Mutating an antibody Fv against a bacterial nucleotidyl transferase domain protein

The starting design was an antibody Fv whose heavy chain (HC) and light chain (LC) sat together on a largely helical surface of a bacterial polymerase nucleotidyl transferase domain-containing protein. All structures and binding outcomes here were predictions, with no experimental measurements behind them.

Target sequence: MKTKKEYIELLRSYFLNNAKGYGVVRMALFGSVVRNEQTENSDVDVAYEGEANLLLRSRMKQELESLFGCKVDLVRLRKQLAGSDFGKNISKDLVYV

Starting design: VH: QVQLQESGPGLVKPSETLSLTCTVSGFKVRDHKWHWVRQAPGKGLEWLGVIDYSLSTNYNTPFTSRLTISVDTSKNQFSLKLSSVTAADTAVYYCARLVGPDGSHWGQGTLVTVSS VL: EIVLTQSPDFQSVTPKEKVTITCRASQSVINVLHWYQQKPDQSPKLLIKHATTLESGIPSRFSGSGSGTDFTLTINSLEAEDAATYYCQQGFSFPFTFGQGTKLEIK

Predicted starting complex, target first:
């Protein structure tokens, strides 16, 4: 099972090697991994900032799932979400890479 | 289905520019990252560089001043130019889509000889 | 730059034997380590991705293990068609790098 530090390093690697080229500006982990509560079957919660593009999001989700070896919940952060209950919840747990 | 095919001159004179093209079928060239890898005769594999979806490039350190990778979306191709070649640049050149969820895809490779 | 060192450089082996090839990274690549097979006059073929995941269509006698800096490719019950050169490759950090290769021959 991967540690919080390993997920951070993998996501940073993915960002620099892949997602930056897709126009992604920043990526972050949140949820159970950030709190060190992950298990072998835990989903990994990933957030990113960038333009809306459903095909790229689907591709990034597949690439991250292959890289992490588990299910990934991938969320695009945008200004509209920042003021919502969802945006407020995840912003306190975000670890940017 | 997905095929990559290298093309270009097999012989290049020293100090000139080596120019190769990879023709992609089965994928749109705009939708993927594309790599060049070479292999000198009897030697191992050497990663040269990549061009990503945004047309940004990353080149292996020894090649940063000589290597250009580019994309031609109208022809569904990507290309390699290596300037100021020497005999040390003699190799089989591969175009590739490296490891992803769908595995990897490589061209057949094309030998380029640098000789007078 | 992350240097990958394979061992051995060359191995002559008997069919049906178990073969192990190692790859050591100069710094951690976590699990972003891939194994390729290259037969003479052919392009490299992906066998194992992300250290342990067997690529679709690859025989189950191939397996990968390891994480961090130490990785192993295992061939259980070697077959004649497995005579080839094997490379590890890291995709963790630019520039991407390959190991120097391990040539397997059949006795």
């Amino acid at each position: 099972m991967k540690t919080k530090k390993e997920y951070i390093e993998l996501l940073r690697s993915y960002f620099l090697n892949n997602a930056k080229g897709y126009g992604v500006v920043r990526m972050a982990l949140f949820g159970s991994v950030v709190r060190n509560e992950q298990t072998e079957n835990s989903d990994v919660d990933v957030a990113y900032e960038g333009e809306a593009n459903l095909l790229l999001r689907s591709r990034m989700k597949q690439e991250l799932e292959s890289l992490f070896g588990c299910k990934v919940d991938l969320v695009r952060l945008r200004k509209q979400l920042a003021g919502s209950d969802f945006g407020k919840n995840i912003s306190k747990d975000l670890v940017y890479v | 289905q997905v095929q990559l095919q290298e093309s270009g001159p097999g012989l290049v004179k020293p100090s000139e520019t080596l120019s190769l093209t990879c023709t992609v079928s089965g994928f749109k060239v705009r939708d993927h990252k594309w790599h060049w890898v070479r292999q000198a005769p009897g030697k191992g594999l050497e990663w040269l560089g990549v061009i990503d979806y945004s047309l940004s490039t990353n080149y292996n350190t020894p090649f940063t001043s000589r290597l250009t990778i580019s994309v031609d979306t109208s022809k569904n191709q990507f290309s390699l130019k290596l300037s100021s070649v020497t005999a040390a640049d003699t190799a089989v050149y591969y175009c590739a889509r490296l490891v992803g969820p769908d595995g990897s895809h490589w061209g057949q490779g094309t030998l380029v000889t640098v000789s007078s | 730059e992350i240097v990958l060192t394979q061992s051995p450089d060359f191995q002559s082996v008997t069919p049906k034997e178990k073969v192990t090839i190692t790859c050591r990274a100069s710094q951690s690549v976590i699990n972003v380590l891939h194994w390729y097979q290259q037969k003479p006059d052919q392009s490299p073929k992906l066998l194992i991705k992300h250290a342990t995941t067997l690529e679709s269509g690859i025989p189950s006698r191939f397996s990968g293990s390891g994480s961090g800096t130490d990785f192993t490719l295992t061939i259980n019950s070697l077959e004649a068609e497995d005579a080839a050169t094997y490379y590890c490759q890291q995709g963790f950090s630019f520039p991407f790098t390959f190991g120097q290769g391990t040539k397997l021959e059949i006795k």

Numbering ran sequentially along each chain, without an antibody scheme. Binder residues carry HC or LC throughout, and all others belong to the target.

On the heavy side, HC K33 hydrogen-bonded to N18 and the backbone of N17, HC Y53 rested against Y22 and L56, and HC S54 met G21. The backbone of HC D31 bonded to R59, while HC P101 lay against Q62 and E63. On the light side, LC I30 and LC F92 covered a helical patch formed by E6, E9, L10 and S13. LC F94 leaned on N17, and LC N31 and LC H50 bonded to the backbones of L67 and S66, respectively. Each mutant was compared with the parent sequence, meaning the best design up to that point.

Here is what HC S104D did to this binder: it left predicted affinity about the same. Neither serine nor aspartate made a lasting target contact from this CDR-H3 position, so the new charge apparently had nothing to act on. The parent sequence was kept.

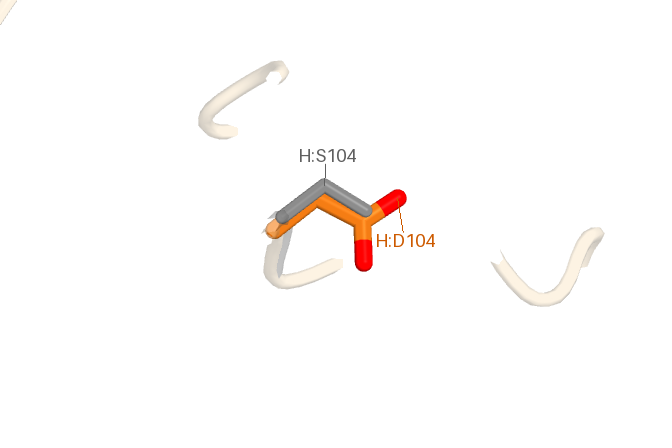
HC S104D is shown with the old side chain gray and the new one orange, with no target residue (blue in other close-ups) near enough to draw. Here and below, any dashes link polar atoms that lie close in one sampled model; a bond that most other predictions lack is treated as absent in the text.

The binder was changed by LC F92L, and what followed was weaker predicted binding. In CDR-L3, phenylalanine had covered E9, L10 and S13 while its backbone hydrogen-bonded to S13 and N17. Leucine kept only the bond to S13. A broad, flat ring probably suited this helix face better than a smaller, branched side chain.

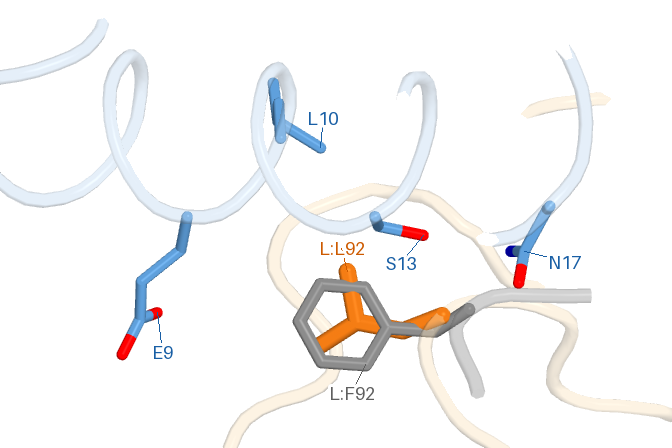
LC F92L is shown beside target E9, L10, S13 and N17.

In terms of predicted binding, the combination of LC E55Q, LC S93R and LC F96Y was an improvement over the parent sequence. LC position 55, in CDR-L2, had no stable contact before or after, and LC position 93 only grazed N17 either way. The clearest gain was in CDR-L3, where LC Y96, with its added hydroxyl, hydrogen-bonded to N17 and nestled against it; phenylalanine had hardly reached it. Meanwhile, HC P101 slipped off E63. The tyrosine was a plausible cause, but no mutant isolated it. All three mutations were carried forward.

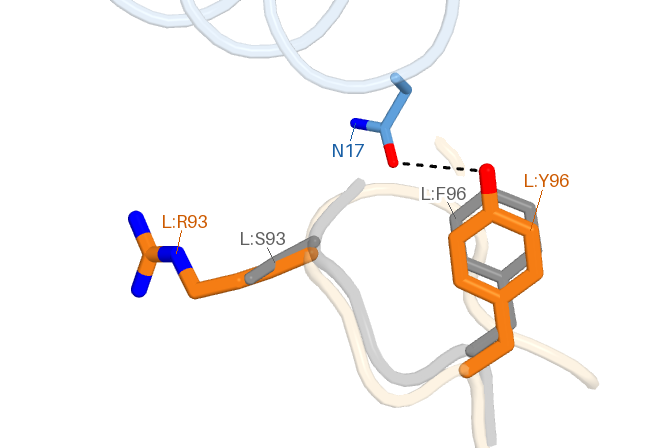
LC F96Y and LC S93R are shown with target N17.

The computed outcome of HC D52E was a strongly destabilized complex. The longer acid in CDR-H2 pressed against G21, which aspartate had only brushed. Although HC S54 gained contacts, HC K33 lost its bond to the N17 backbone and LC Y96 lost its hold on N17. Accommodating a longer charged group seemed to disturb the network around that asparagine.

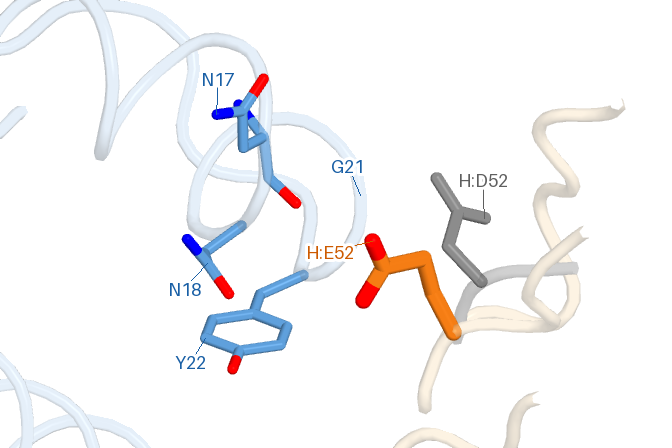
HC D52E is shown with target N17, N18, G21 and Y22.

LC I30Y, applied to the parent sequence, yielded a binder predicted to be looser. Tyrosine in CDR-L1 covered E6, E9 and L10 just as isoleucine had, so its bulk reached no new partner. Elsewhere, LC Y96 again let go of N17, a loss that may have outweighed a backbone bond gained between LC G91 and N17.

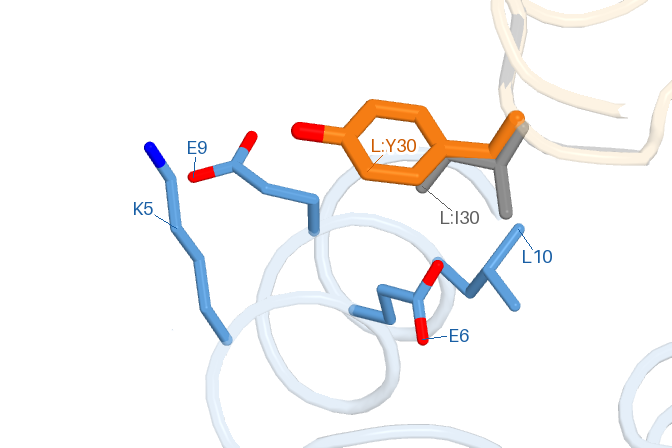
LC I30Y is shown against target K5, E6, E9 and L10.

Here is what HC D52L did: it raised predicted affinity. Where aspartate had skimmed G21, leucine settled against Y22. Its neighbours adjusted too: HC S54 also met Y22, and HC K33 formed a salt bridge with E63, although hydrogen bonds involving backbone atoms were lost at R59, N17 and G21. Set beside the glutamate result, this suggested that the spot next to the Y22 ring preferred a nonpolar side chain to an acid. HC L52 joined the parent sequence.

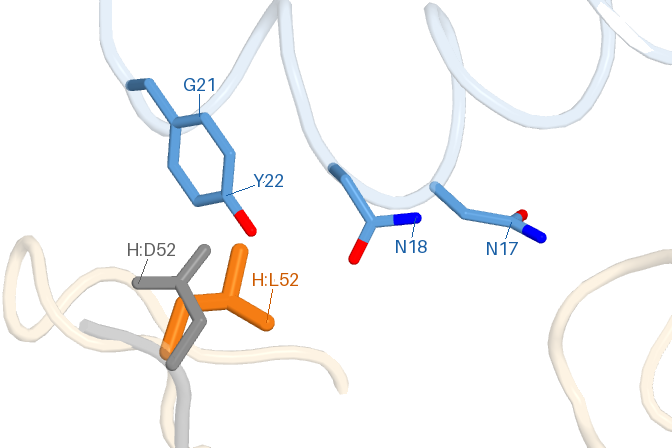
HC D52L is shown near target N17, N18, G21 and Y22, with the old binder laid onto the new pose.

The binder was next changed by LC F94K, and predicted binding was severely impaired. Phenylalanine in CDR-L3 had lain against N17 and bonded to it through its backbone. Lysine instead formed a salt bridge with D43, and the binder adopted a different pose. An attractive new charge pair evidently did not make up for leaving the original arrangement.

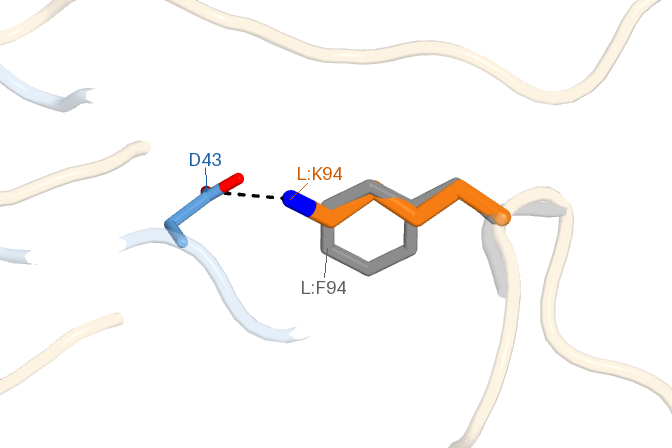
LC F94K is shown with target D43, with the old binder overlaid on the new pose.

For modelled binding, HC D31I, HC S54P and LC I30V together were a step backward. HC I31 traded a salt bridge with R59 for packing and a backbone bond. HC P54, lacking serine's hydrogen-bond donors, lost the bond to G21 and only skirted Y22. LC V30 kept the contacts with E6, E9 and L10. The HC K33 salt bridge to E63 also disappeared, so lost polar pairings were a likely cost, though no single mutation could be blamed.

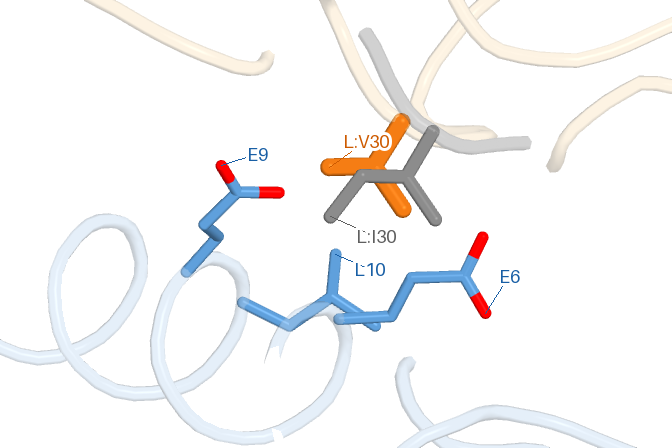
LC I30V is shown with target E6, E9 and L10.

The outcome of LC F92I was a complex predicted to be less stable. Isoleucine retained contact with L10 and the backbone bond to N17, but gave up E9 and S13. Like leucine, it was hydrophobic yet covered less of the helix, which pointed to the ring's shape as the useful feature.

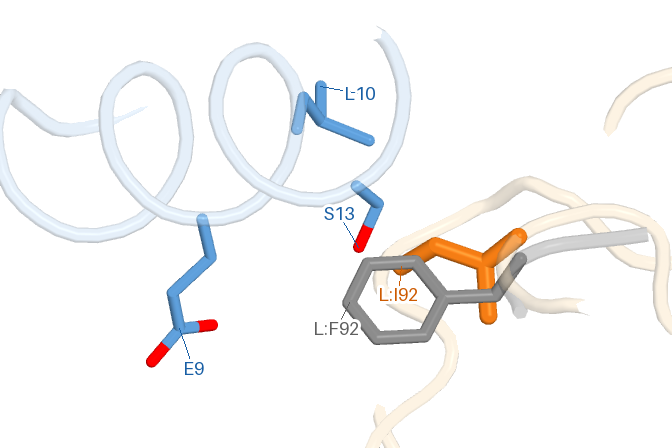
LC F92I is shown beside target E9, L10 and S13.

HC D31E, HC K33R and LC F92L, applied together, yielded a far looser binder in the prediction. Both CDR-H1 mutations preserved charge, yet neither preserved its salt bridge. HC E31 held R59 only through a backbone bond, and HC R33 bonded to the N17 backbone in place of N18 and E63. LC L92 again kept only its bond to S13, and HC L52 and HC S54 came away from Y22. LC F92L had already been unfavorable alone; the longer charged side chains may have added a geometric mismatch.

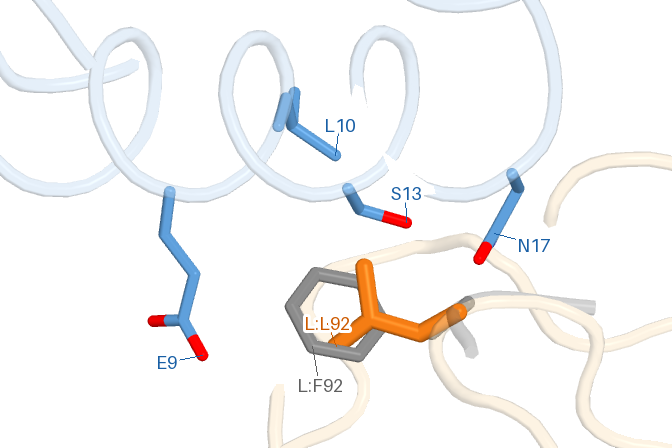
LC F92L is shown in this mutant with target E9, L10, S13 and N17.

Here is what LC F94Y did to the binder: it sharply lowered predicted affinity. The contacts this position had made with N17 vanished, the pose changed, and tyrosine made only glancing contact with D43. Since the mutation added just a hydroxyl, this result and the lysine one suggested that the site tolerated a polar tip poorly.

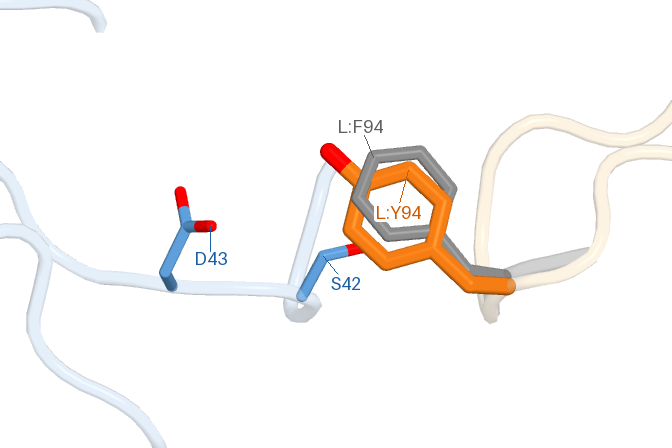
LC F94Y is shown near target S42 and D43, with the old binder laid onto the new pose.

The binder was changed by HC G100K, HC P101Q and LC N31Y, and predicted binding declined. LC Y31 lay against K2 and L10 and bonded to the L67 backbone, where asparagine had merely approached K2. In CDR-H3, however, HC K100 lost glycine's faint contact with S66, and HC Q101 only brushed the serine on which proline had rested. The CDR-H3 losses may have outweighed the light-chain gains, but the effects could not be separated.

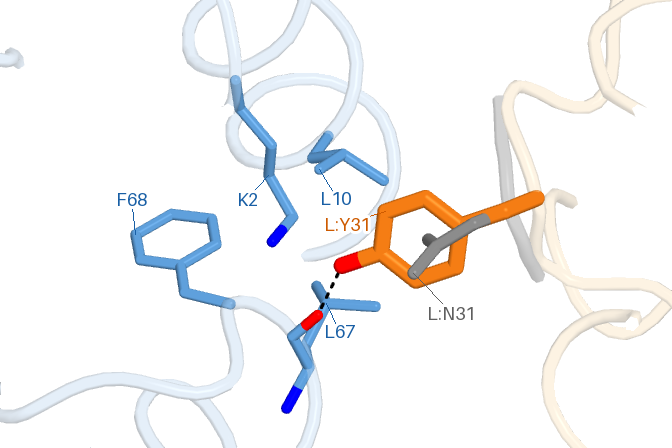
LC N31Y is shown with target K2, L10, L67 and F68.

In terms of predicted binding, HC P101N was neither a gain nor a loss. Proline's packing against S66 gave way to a hydrogen bond from asparagine to the same residue, apparently an even exchange. The parent sequence kept proline.

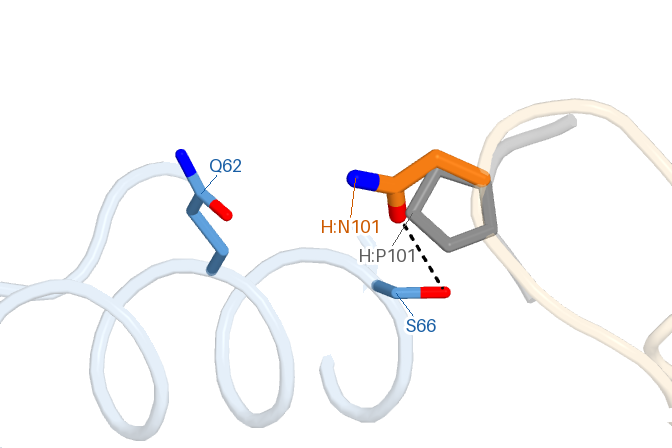
HC P101N is shown with target Q62 and S66.

The modelled outcome of HC P101A was a much less stable complex. Alanine lost S66 and scarcely reached Q62. Farther away, HC K33 lost its salt bridge to E63, and HC L52 and HC S54 parted from Y22. Because proline and asparagine both engaged S66, that contact may have helped seat the heavy chain.

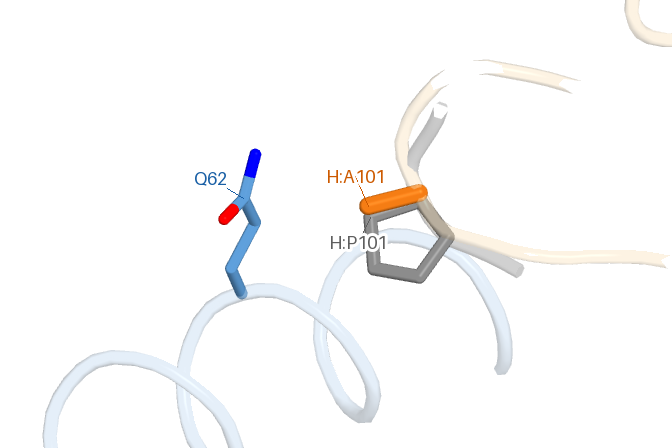
HC P101A is shown near target Q62, with the old binder overlaid on the new pose.

HC S54W, applied to the parent sequence, yielded a binder expected to hold less tightly. Serine had bonded to the G21 backbone and fitted against Y22, whereas tryptophan found no lasting contact. The large ring was probably a poor fit where CDR-H2 came so close to the target backbone.

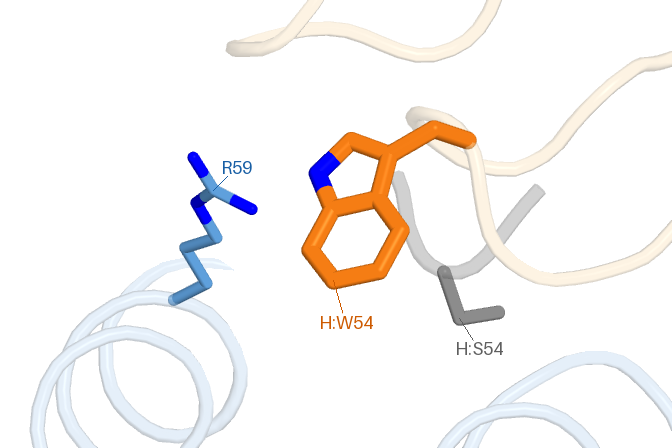
HC S54W is shown with target R59, with the old binder laid onto the new pose.

Here is what LC F94M did: it increased predicted affinity. Methionine preserved both the packing against N17 and the backbone bond to it. Next door, LC R93 gained contact with L16, while LC I30 lost E9. A flexible, nonpolar side chain may have let CDR-L3 settle better without the polarity of lysine or tyrosine, though the contacts alone did not clearly explain the gain. The mutation was kept.

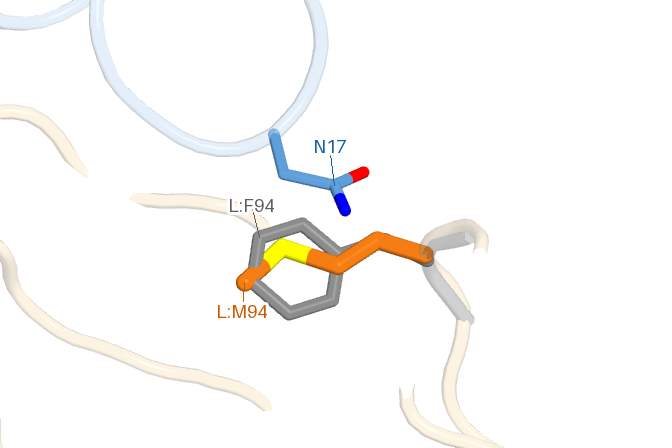
LC F94M is shown with target N17.

That mutant was the best design overall, and it was predicted to bind far better than the start. It carried HC D52L together with LC E55Q, LC S93R, LC F94M and LC F96Y.

Final design: VH: QVQLQESGPGLVKPSETLSLTCTVSGFKVRDHKWHWVRQAPGKGLEWLGVILYSLSTNYNTPFTSRLTISVDTSKNQFSLKLSSVTAADTAVYYCARLVGPDGSHWGQGTLVTVSS VL: EIVLTQSPDFQSVTPKEKVTITCRASQSVINVLHWYQQKPDQSPKLLIKHATTLQSGIPSRFSGSGSGTDFTLTINSLEAEDAATYYCQQGFRMPYTFGQGTKLEIK

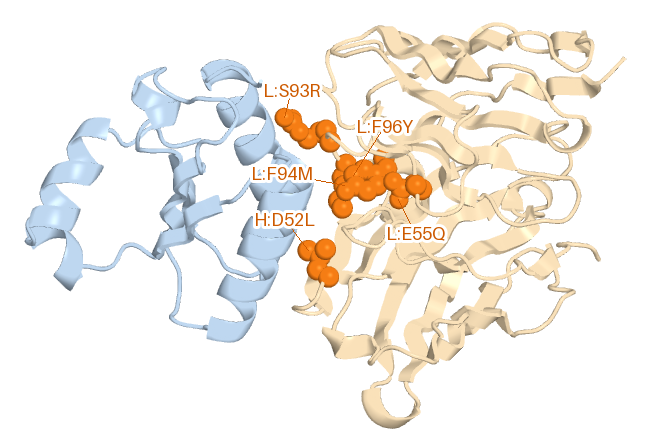
The final complex is shown with the target pale blue, the binder pale orange and the side chains that differ from the start as orange spheres.

On the heavy chain, the predictions favored a nonpolar HC L52 against N18 and Y22, an aromatic HC Y53 spanning Y22, R59 and E63, and a small, hydrogen-bonding HC S54 beside G21. HC D31 and HC K33 supplied charges of suitable reach for R59 and E63. HC position 101 did best with a residue that engaged S66, either proline or asparagine.

On the light chain, they favored an aliphatic LC I30 against E6 and L10, the ring of LC F92 across E9, L10 and S13, and a nonpolar residue, preferably methionine, at LC position 94 against N17. In the confidently modelled final interface, LC R93 engaged S13 and L16 despite lying near the like-charged R12. The earlier bond from LC Y96 to N17 was not among the final contacts, leaving its role uncertain.

The predictions disfavored polar tips at LC position 94, branched aliphatic replacements for LC F92, glutamate at HC position 52, alanine at HC position 101, and large rings at HC position 54 or LC position 30. New contacts generally did not pay when they came at the expense of the pose or the existing hold on N17, Y22 and S66.